Biochemist: The target is a PqqD family peptide modification chaperone: MSKFIMRHPDLLAVPMDGDLVMMSISQGRYYGINPVGAIIWETLQTPQTMEQLYQAVVAEFAVDAETCANDVQSFITQLLDAQIVQYA

The starting nanobody, numbered sequentially, is: QVQLQESGGGLVQAGGSLRLSCAASGRTLVLDTMGWYRQAPGKERELVATINVRGRTNYADSVRGRFTIARDNAKNTVYLQMNSLNPEDTAVYYCNARDGFWSGEDAKNYWGQGTQVTVSS

The two are predicted to dock like this:
Amino acid sequence: MSKFIMRHPDLLAVPMDGDLVMMSISQGRYYGINPVGAIIWETLQTPQTMEQLYQAVVAEFAVDAETCANDVQSFITQLLDAQIVQYA
Amino acid sequence: QVQLQESGGGLVQAGGSLRLSCAASGRTLVLDTMGWYRQAPGKERELVATINVRGRTNYADSVRGRFTIARDNAKNTVYLQMNSLNPEDTAVYYCNARDGFWSGEDAKNYWGQGTQVTVSS
Repeated sequence: MSKFIMRHPDLLAVPMDGDLVMMSISQGRYYGINPVGAIIWETLQTPQTMEQLYQAVVAEFAVDAETCANDVQSFITQLLDAQIVQYA
Repeated sequence: QVQLQESGGGLVQAGGSLRLSCAASGRTLVLDTMGWYRQAPGKERELVATINVRGRTNYADSVRGRFTIARDNAKNTVYLQMNSLNPEDTAVYYCNARDGFWSGEDAKNYWGQGTQVTVSS
């Protein structure tokens, strides 16, 4: 059984030339997100499990799941710590 | 510990070719944007070429058509093929890996130690 991850409601996001710029109202800062991170954010338009997130990276970038799973997990942990995403 | 190791630099006559290699350890580069930068004495470091996670390349105008960046994800290695070299290409060349998830201050950003390329006239 897997927990669902969803966007935190206090984020403002603006696309910029294939990158994403997000501003956290609660943290009072902004974040720059490169294309791999941006795909994850787009997938999170609806709540997703960790497995669904790394499958989205696999599909978009033609990498295998073993190669990307740890990096995706680390990124999601950083997003959780920054309150950019939350568990549903 | 992440380490980028450049090789393939050296002395070459104008008009010649060199191929630089950058091998990584401690990190799988498949989701990084890889790049080559160079710094000539008395100048700021400048972009030479990048290749992103999708294989899209960008080149500085001064090297377009002469240099080719390529990645071999299975060997965890990126290359720079440099053709038609001229003395103005003389510089220390640095390999760079940039995090494909974050940009700006939150991005992990890794540099090699550099390899000297010297082009004699």

Structural biologist: Every structure and effect on binding described here comes from computation rather than experiment.

Biochemist: Binder V30 in CDR1 touches target V63 and T67, while R54 in CDR2 lies against target F61 and salt-bridges E60. Might V30W/R54Y bind more poorly?

Structural biologist: No, predicted binding is similar, so the starting design remains the baseline. W30 adds target D64, and Y54 keeps both neighbors, trading the salt bridge for a hydrogen bond.

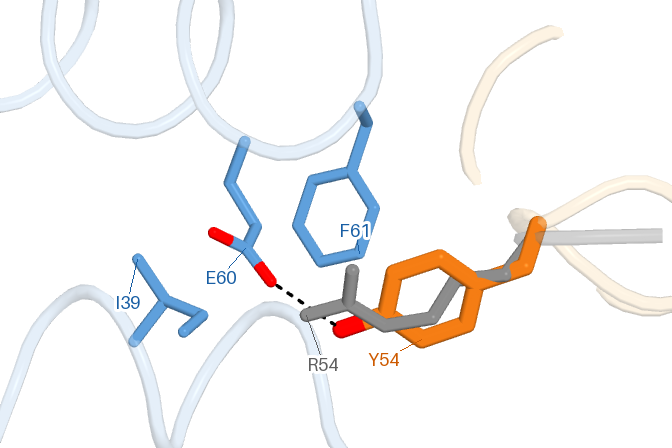
R54Y beside target E60 and F61, with the old side chain gray, the new orange and target residues blue. Dashes in these pictures mark polar contacts in a single prediction; a bond that most other predictions lack is treated as absent in the text.

Biochemist: In CDR3, K108 grazes target S74 and Q78. Does K108T improve affinity?

Structural biologist: Predicted affinity is about equal. T108 makes no lasting contact, suggesting the lysine contributes little here.

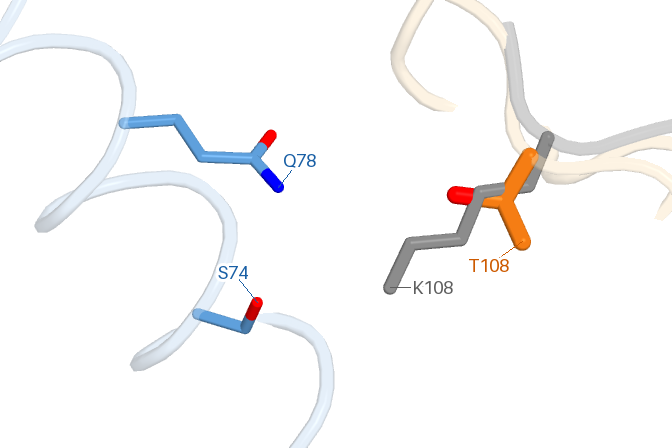
K108T near target S74 and Q78.

Biochemist: S103 hydrogen-bonds to the backbone of target G32 and I33. What does S103I do?

Structural biologist: It strengthens predicted binding and becomes the baseline. Isoleucine keeps the G32 backbone bond and nestles against target D19, G32, I33 and N34. The extra buried surface probably outweighs the lost hydrogen bonds, including two from neighboring binder residues.

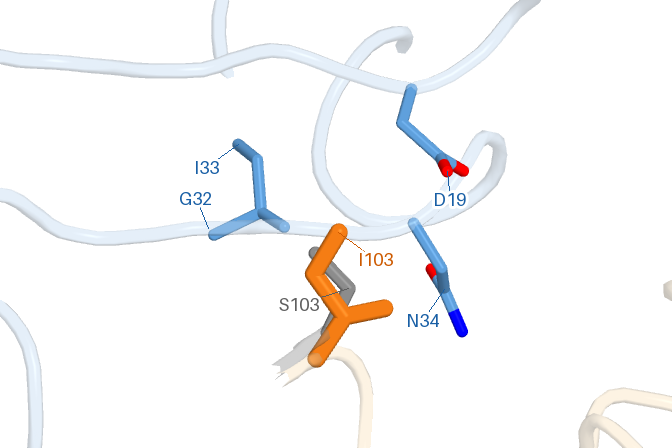
S103I among target D19, G32, I33 and N34.

Biochemist: V30 now touches only target V63, while F101 sits among target V36, G37, I40, D71, V72 and F75. How does V30R/F101Y stack up?

Structural biologist: Far behind in the predictions, with no reliable binding arrangement. A hydroxyl may suit that largely nonpolar pocket poorly, but the arginine could also be responsible.

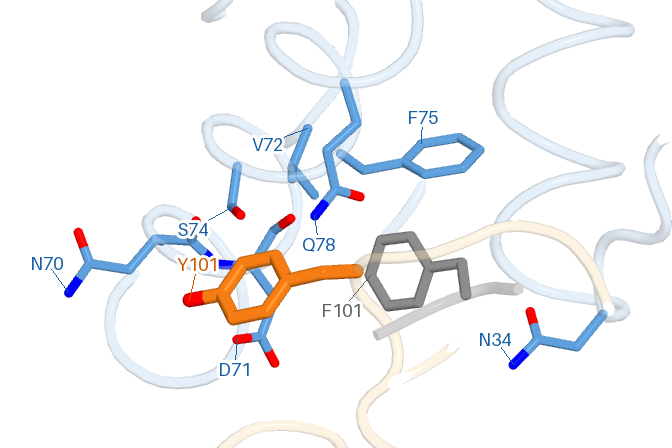
F101Y, overlaid on the baseline's pose, near target D71, V72 and F75.

Biochemist: Binder T33 brushes target N34, and I103 covers target D19 and G32 through N34. How would T33I/I103A fare?

Structural biologist: It is expected to fare worse. Binder I33 still only brushes N34, while A103 loses D19 and N34. Reduced packing is plausible, though the mutations aren't separated.

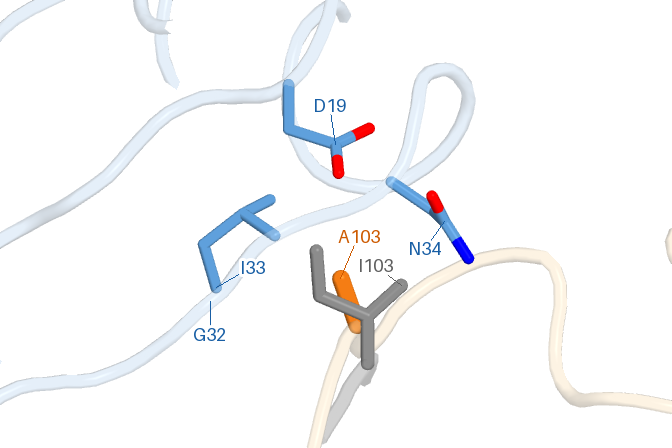
I103A beside target D19, G32, I33 and N34.

Biochemist: D99 lies near the like-charged target D71, and F101 fills its pocket while bonding to target N34's backbone. Does D99E/F101P make a better binder?

Structural biologist: Yes, by prediction, and both carry forward. E99 hydrogen-bonds to target S74 and Q78, perhaps easing the repulsion. P101 keeps the backbone bond, meets target F75, Q78 and L79, and may stiffen the loop. Neither earns the credit alone.

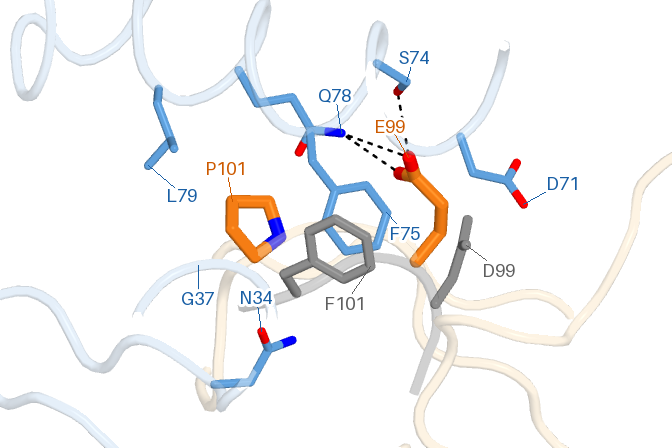
D99E/F101P near target N34, D71, S74, F75 and Q78.

Biochemist: T28 touches target T67. W102 contacts target Y31, I33, L79, A82 and I84, and hydrogen-bonds to Q78. Should we expect poorer binding from T28S/W102F?

Structural biologist: No, better binding is predicted, making this the baseline. S28 only skims the target. F102 loses A82 and the hydrogen bond but keeps the rest, while binder D106 gains target Y31 and K108 gains Q78. The smaller ring may let the loop settle closer, though T28S could contribute.

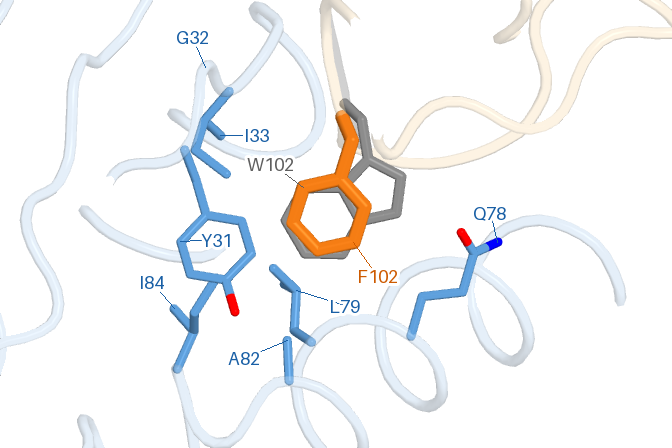
W102F among target Y31, I33, Q78, L79 and I84.

Biochemist: R54 still pairs with target E60, and P101 rests on target F75, Q78 and L79. Does R54S/P101E raise affinity?

Structural biologist: No, predicted affinity is far poorer, with no dependable pose. Serine is probably too short for E60, and glutamate brings charge to a greasy patch. Either could be costly.

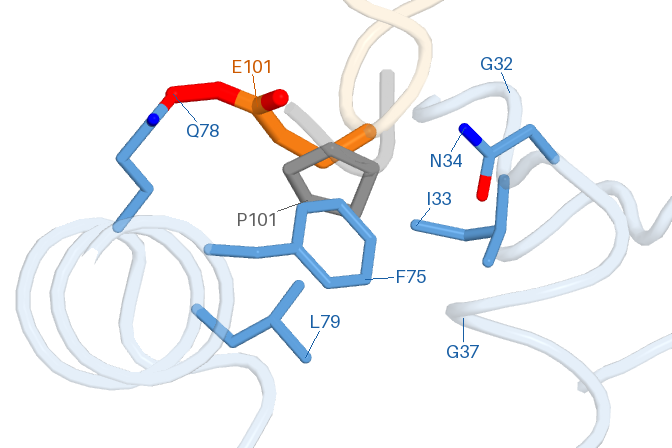
P101E near target N34, F75, Q78 and L79.

Biochemist: G100 hydrogen-bonds through its backbone to target N34. What does G100R do?

Structural biologist: It greatly weakens predicted binding, leaving the placement uncertain. The loop may need glycine's small size or its unusual backbone angles.

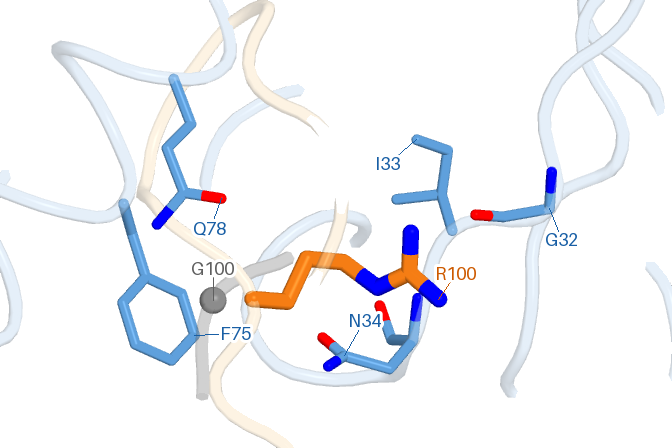
G100R, overlaid on the baseline's pose, near target N34, F75 and Q78.

Biochemist: F102 occupies the patch around target Y31, I33 and L79, while D106 touches Y31 and salt-bridges target R29. Where does F102Q/D106Y stand?

Structural biologist: Far behind, computationally, and the binder shifts. Q102 makes only glancing contacts, Y106 leaves R29 for Q78, and E99 loses its hydrogen bonds. Losing both nonpolar packing and a charge pair probably explains it.

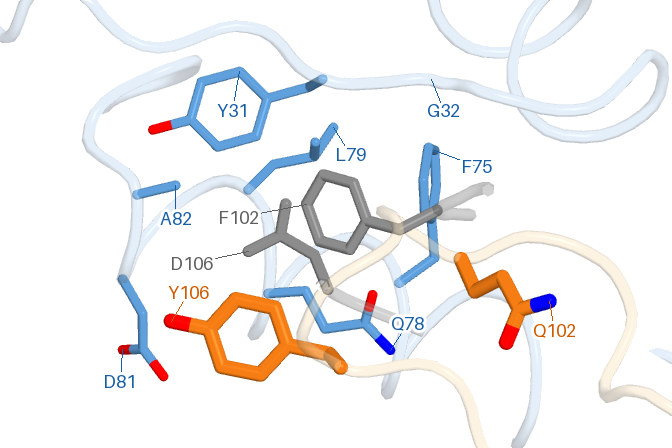
F102Q/D106Y near target Y31, F75, Q78 and L79.

Biochemist: P101 contacts target F75, Q78 and L79, and I103 spans target D19 and G32 through N34. How would P101F/I103S, restoring both starting residues, fare?

Structural biologist: It is predicted to be on par, so the baseline stands. F101 refills its old pocket, and S103 hydrogen-bonds to target D19 and I33. Isoleucine's advantage may therefore depend on its neighbors.

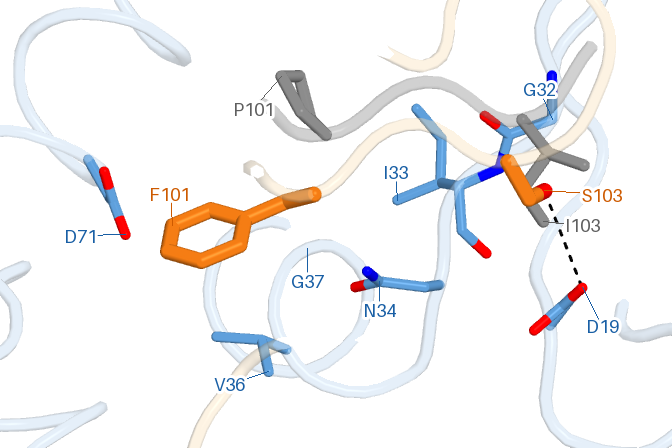
P101F/I103S near target D19, G32, N34, V36 and D71.

Biochemist: R54 lies along target E60 and F61, whereas E105 has no persistent partner. Is R54K/E105I a better binder?

Structural biologist: No, a worse one in the model. K54 keeps the salt bridge and F61 but loses packing against E60, and I105 stays unengaged. Arginine and tyrosine may offer a useful flat surface, although E105I could act indirectly.

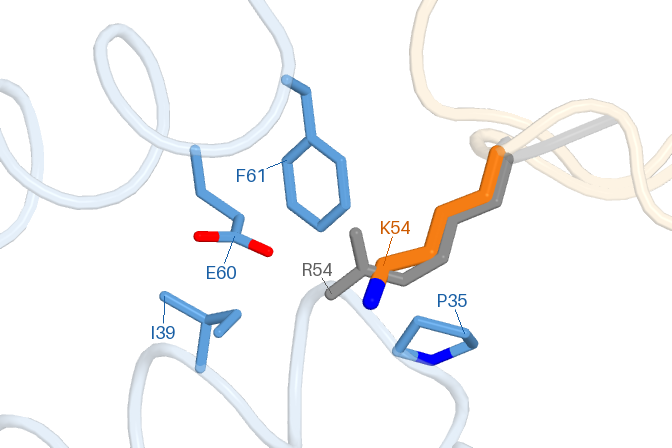
R54K beside target E60 and F61.

Biochemist: F102 touches target Y31, I33, Q78, L79 and I84, with E105 still free. Might F102M/E105D bind more poorly?

Structural biologist: Yes, poorer binding is expected. M102 retains only Y31 and I84, and D105 finds no partner. A flexible chain probably covers this patch less well than a ring.

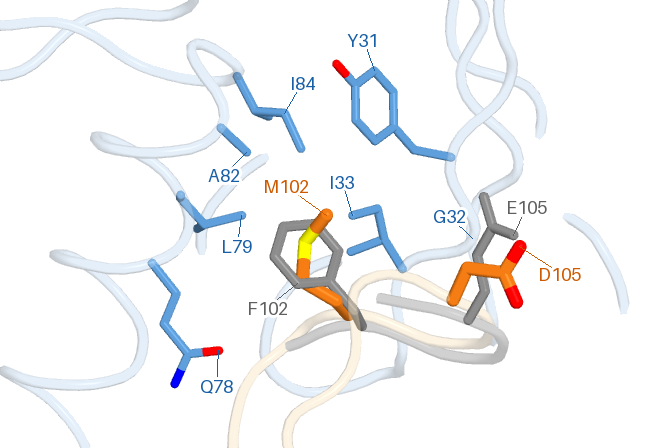
F102M/E105D, with target Y31, I33, L79 and I84 drawn.

Biochemist: Does F102L alone, at that same patch, give better affinity?

Structural biologist: No, predicted affinity drops. Leucine only grazes the surrounding residues, so hydrophobicity alone seems insufficient without the ring's reach and shape.

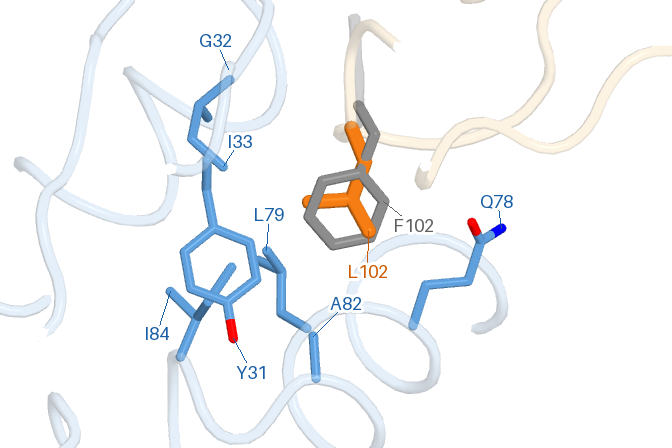
F102L among target Y31, I33, L79 and I84.

Biochemist: Binder N52 in CDR2 lightly touches target P35, and F102 holds its usual patch. What does N52L/F102Y do?

Structural biologist: It sharply weakens predicted binding, and no trustworthy pose emerges. Burying a hydroxyl may be unfavorable, or leucine may disturb CDR2; the contacts cannot say which.

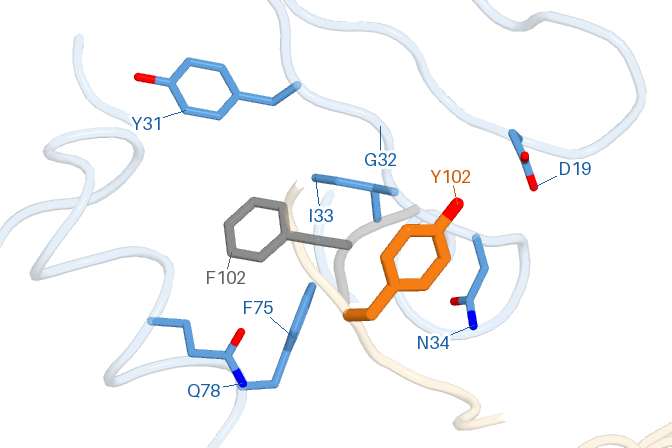
F102Y near target Y31, I33, F75 and Q78.

Biochemist: P101 sits against target F75, Q78 and L79. How does P101E compare on its own?

Structural biologist: It is predicted to fall far behind, again without a settled pose. Glutamate is thus damaging even with R54 intact, probably because this site favors nonpolar side chains.

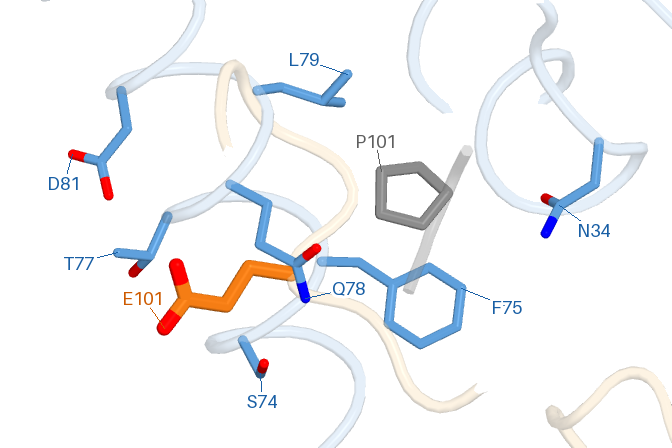
P101E, overlaid on the baseline's pose, near target F75, Q78 and L79.

Biochemist: F102 lies against target Y31, I33 and L79, and D106 pairs with target R29. How would F102K/D106Y fare?

Structural biologist: Far worse, by prediction, with no credible arrangement. It puts a charge at the nonpolar patch and removes the acid facing R29, and both could hurt.

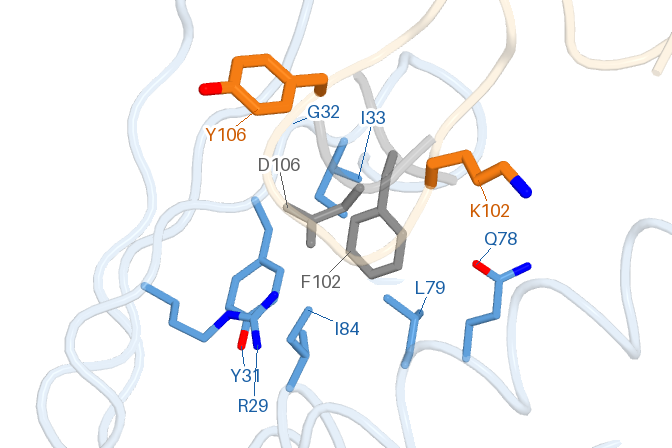
F102K/D106Y near target R29, Y31, I33 and L79.

Biochemist: Which design is best overall?

Structural biologist: The one carrying T28S/D99E/F101P/W102F/S103I, predicted to bind far better than the start: QVQLQESGGGLVQAGGSLRLSCAASGRSLVLDTMGWYRQAPGKERELVATINVRGRTNYADSVRGRFTIARDNAKNTVYLQMNSLNPEDTAVYYCNAREGPFIGEDAKNYWGQGTQVTVSS

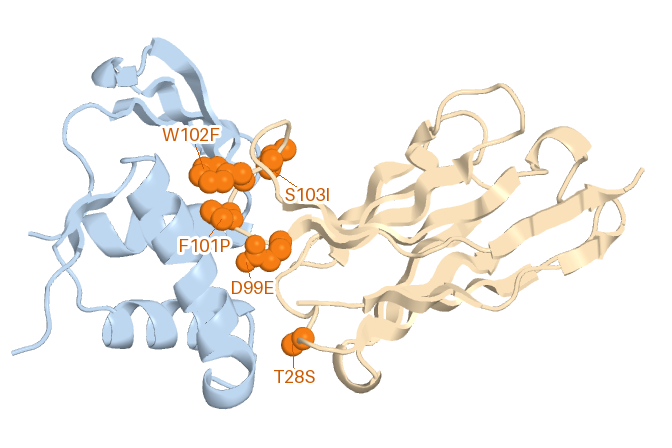
The final complex, target pale blue and binder pale orange, with side chains that differ from the start as orange spheres.

Biochemist: What does this target want from a binder?

Structural biologist: The predictions favor a largely nonpolar CDR3 tip that hydrogen-bonds to the backbone of target G32 and N34. That means glycine at binder position 100, proline or phenylalanine at 101, and phenylalanine at 102 against target Y31, I33, L79 and I84. Isoleucine suits 103, though serine serves alongside F101.

Around that tip, binder L31 and V53 cover the hydrophobic surface near target V36. Polar partners line the edges: binder E99 with target S74 and Q78, D106 with R29, R54 with E60, and R56 with D17, though none is shown to be essential alone.

The clearest things to avoid are arginine at 100, glutamate at 101 and leucine at 102. Tyrosine at 101 or 102, and methionine, glutamine or lysine at 102, also look unfavorable, but each appears only alongside another mutation.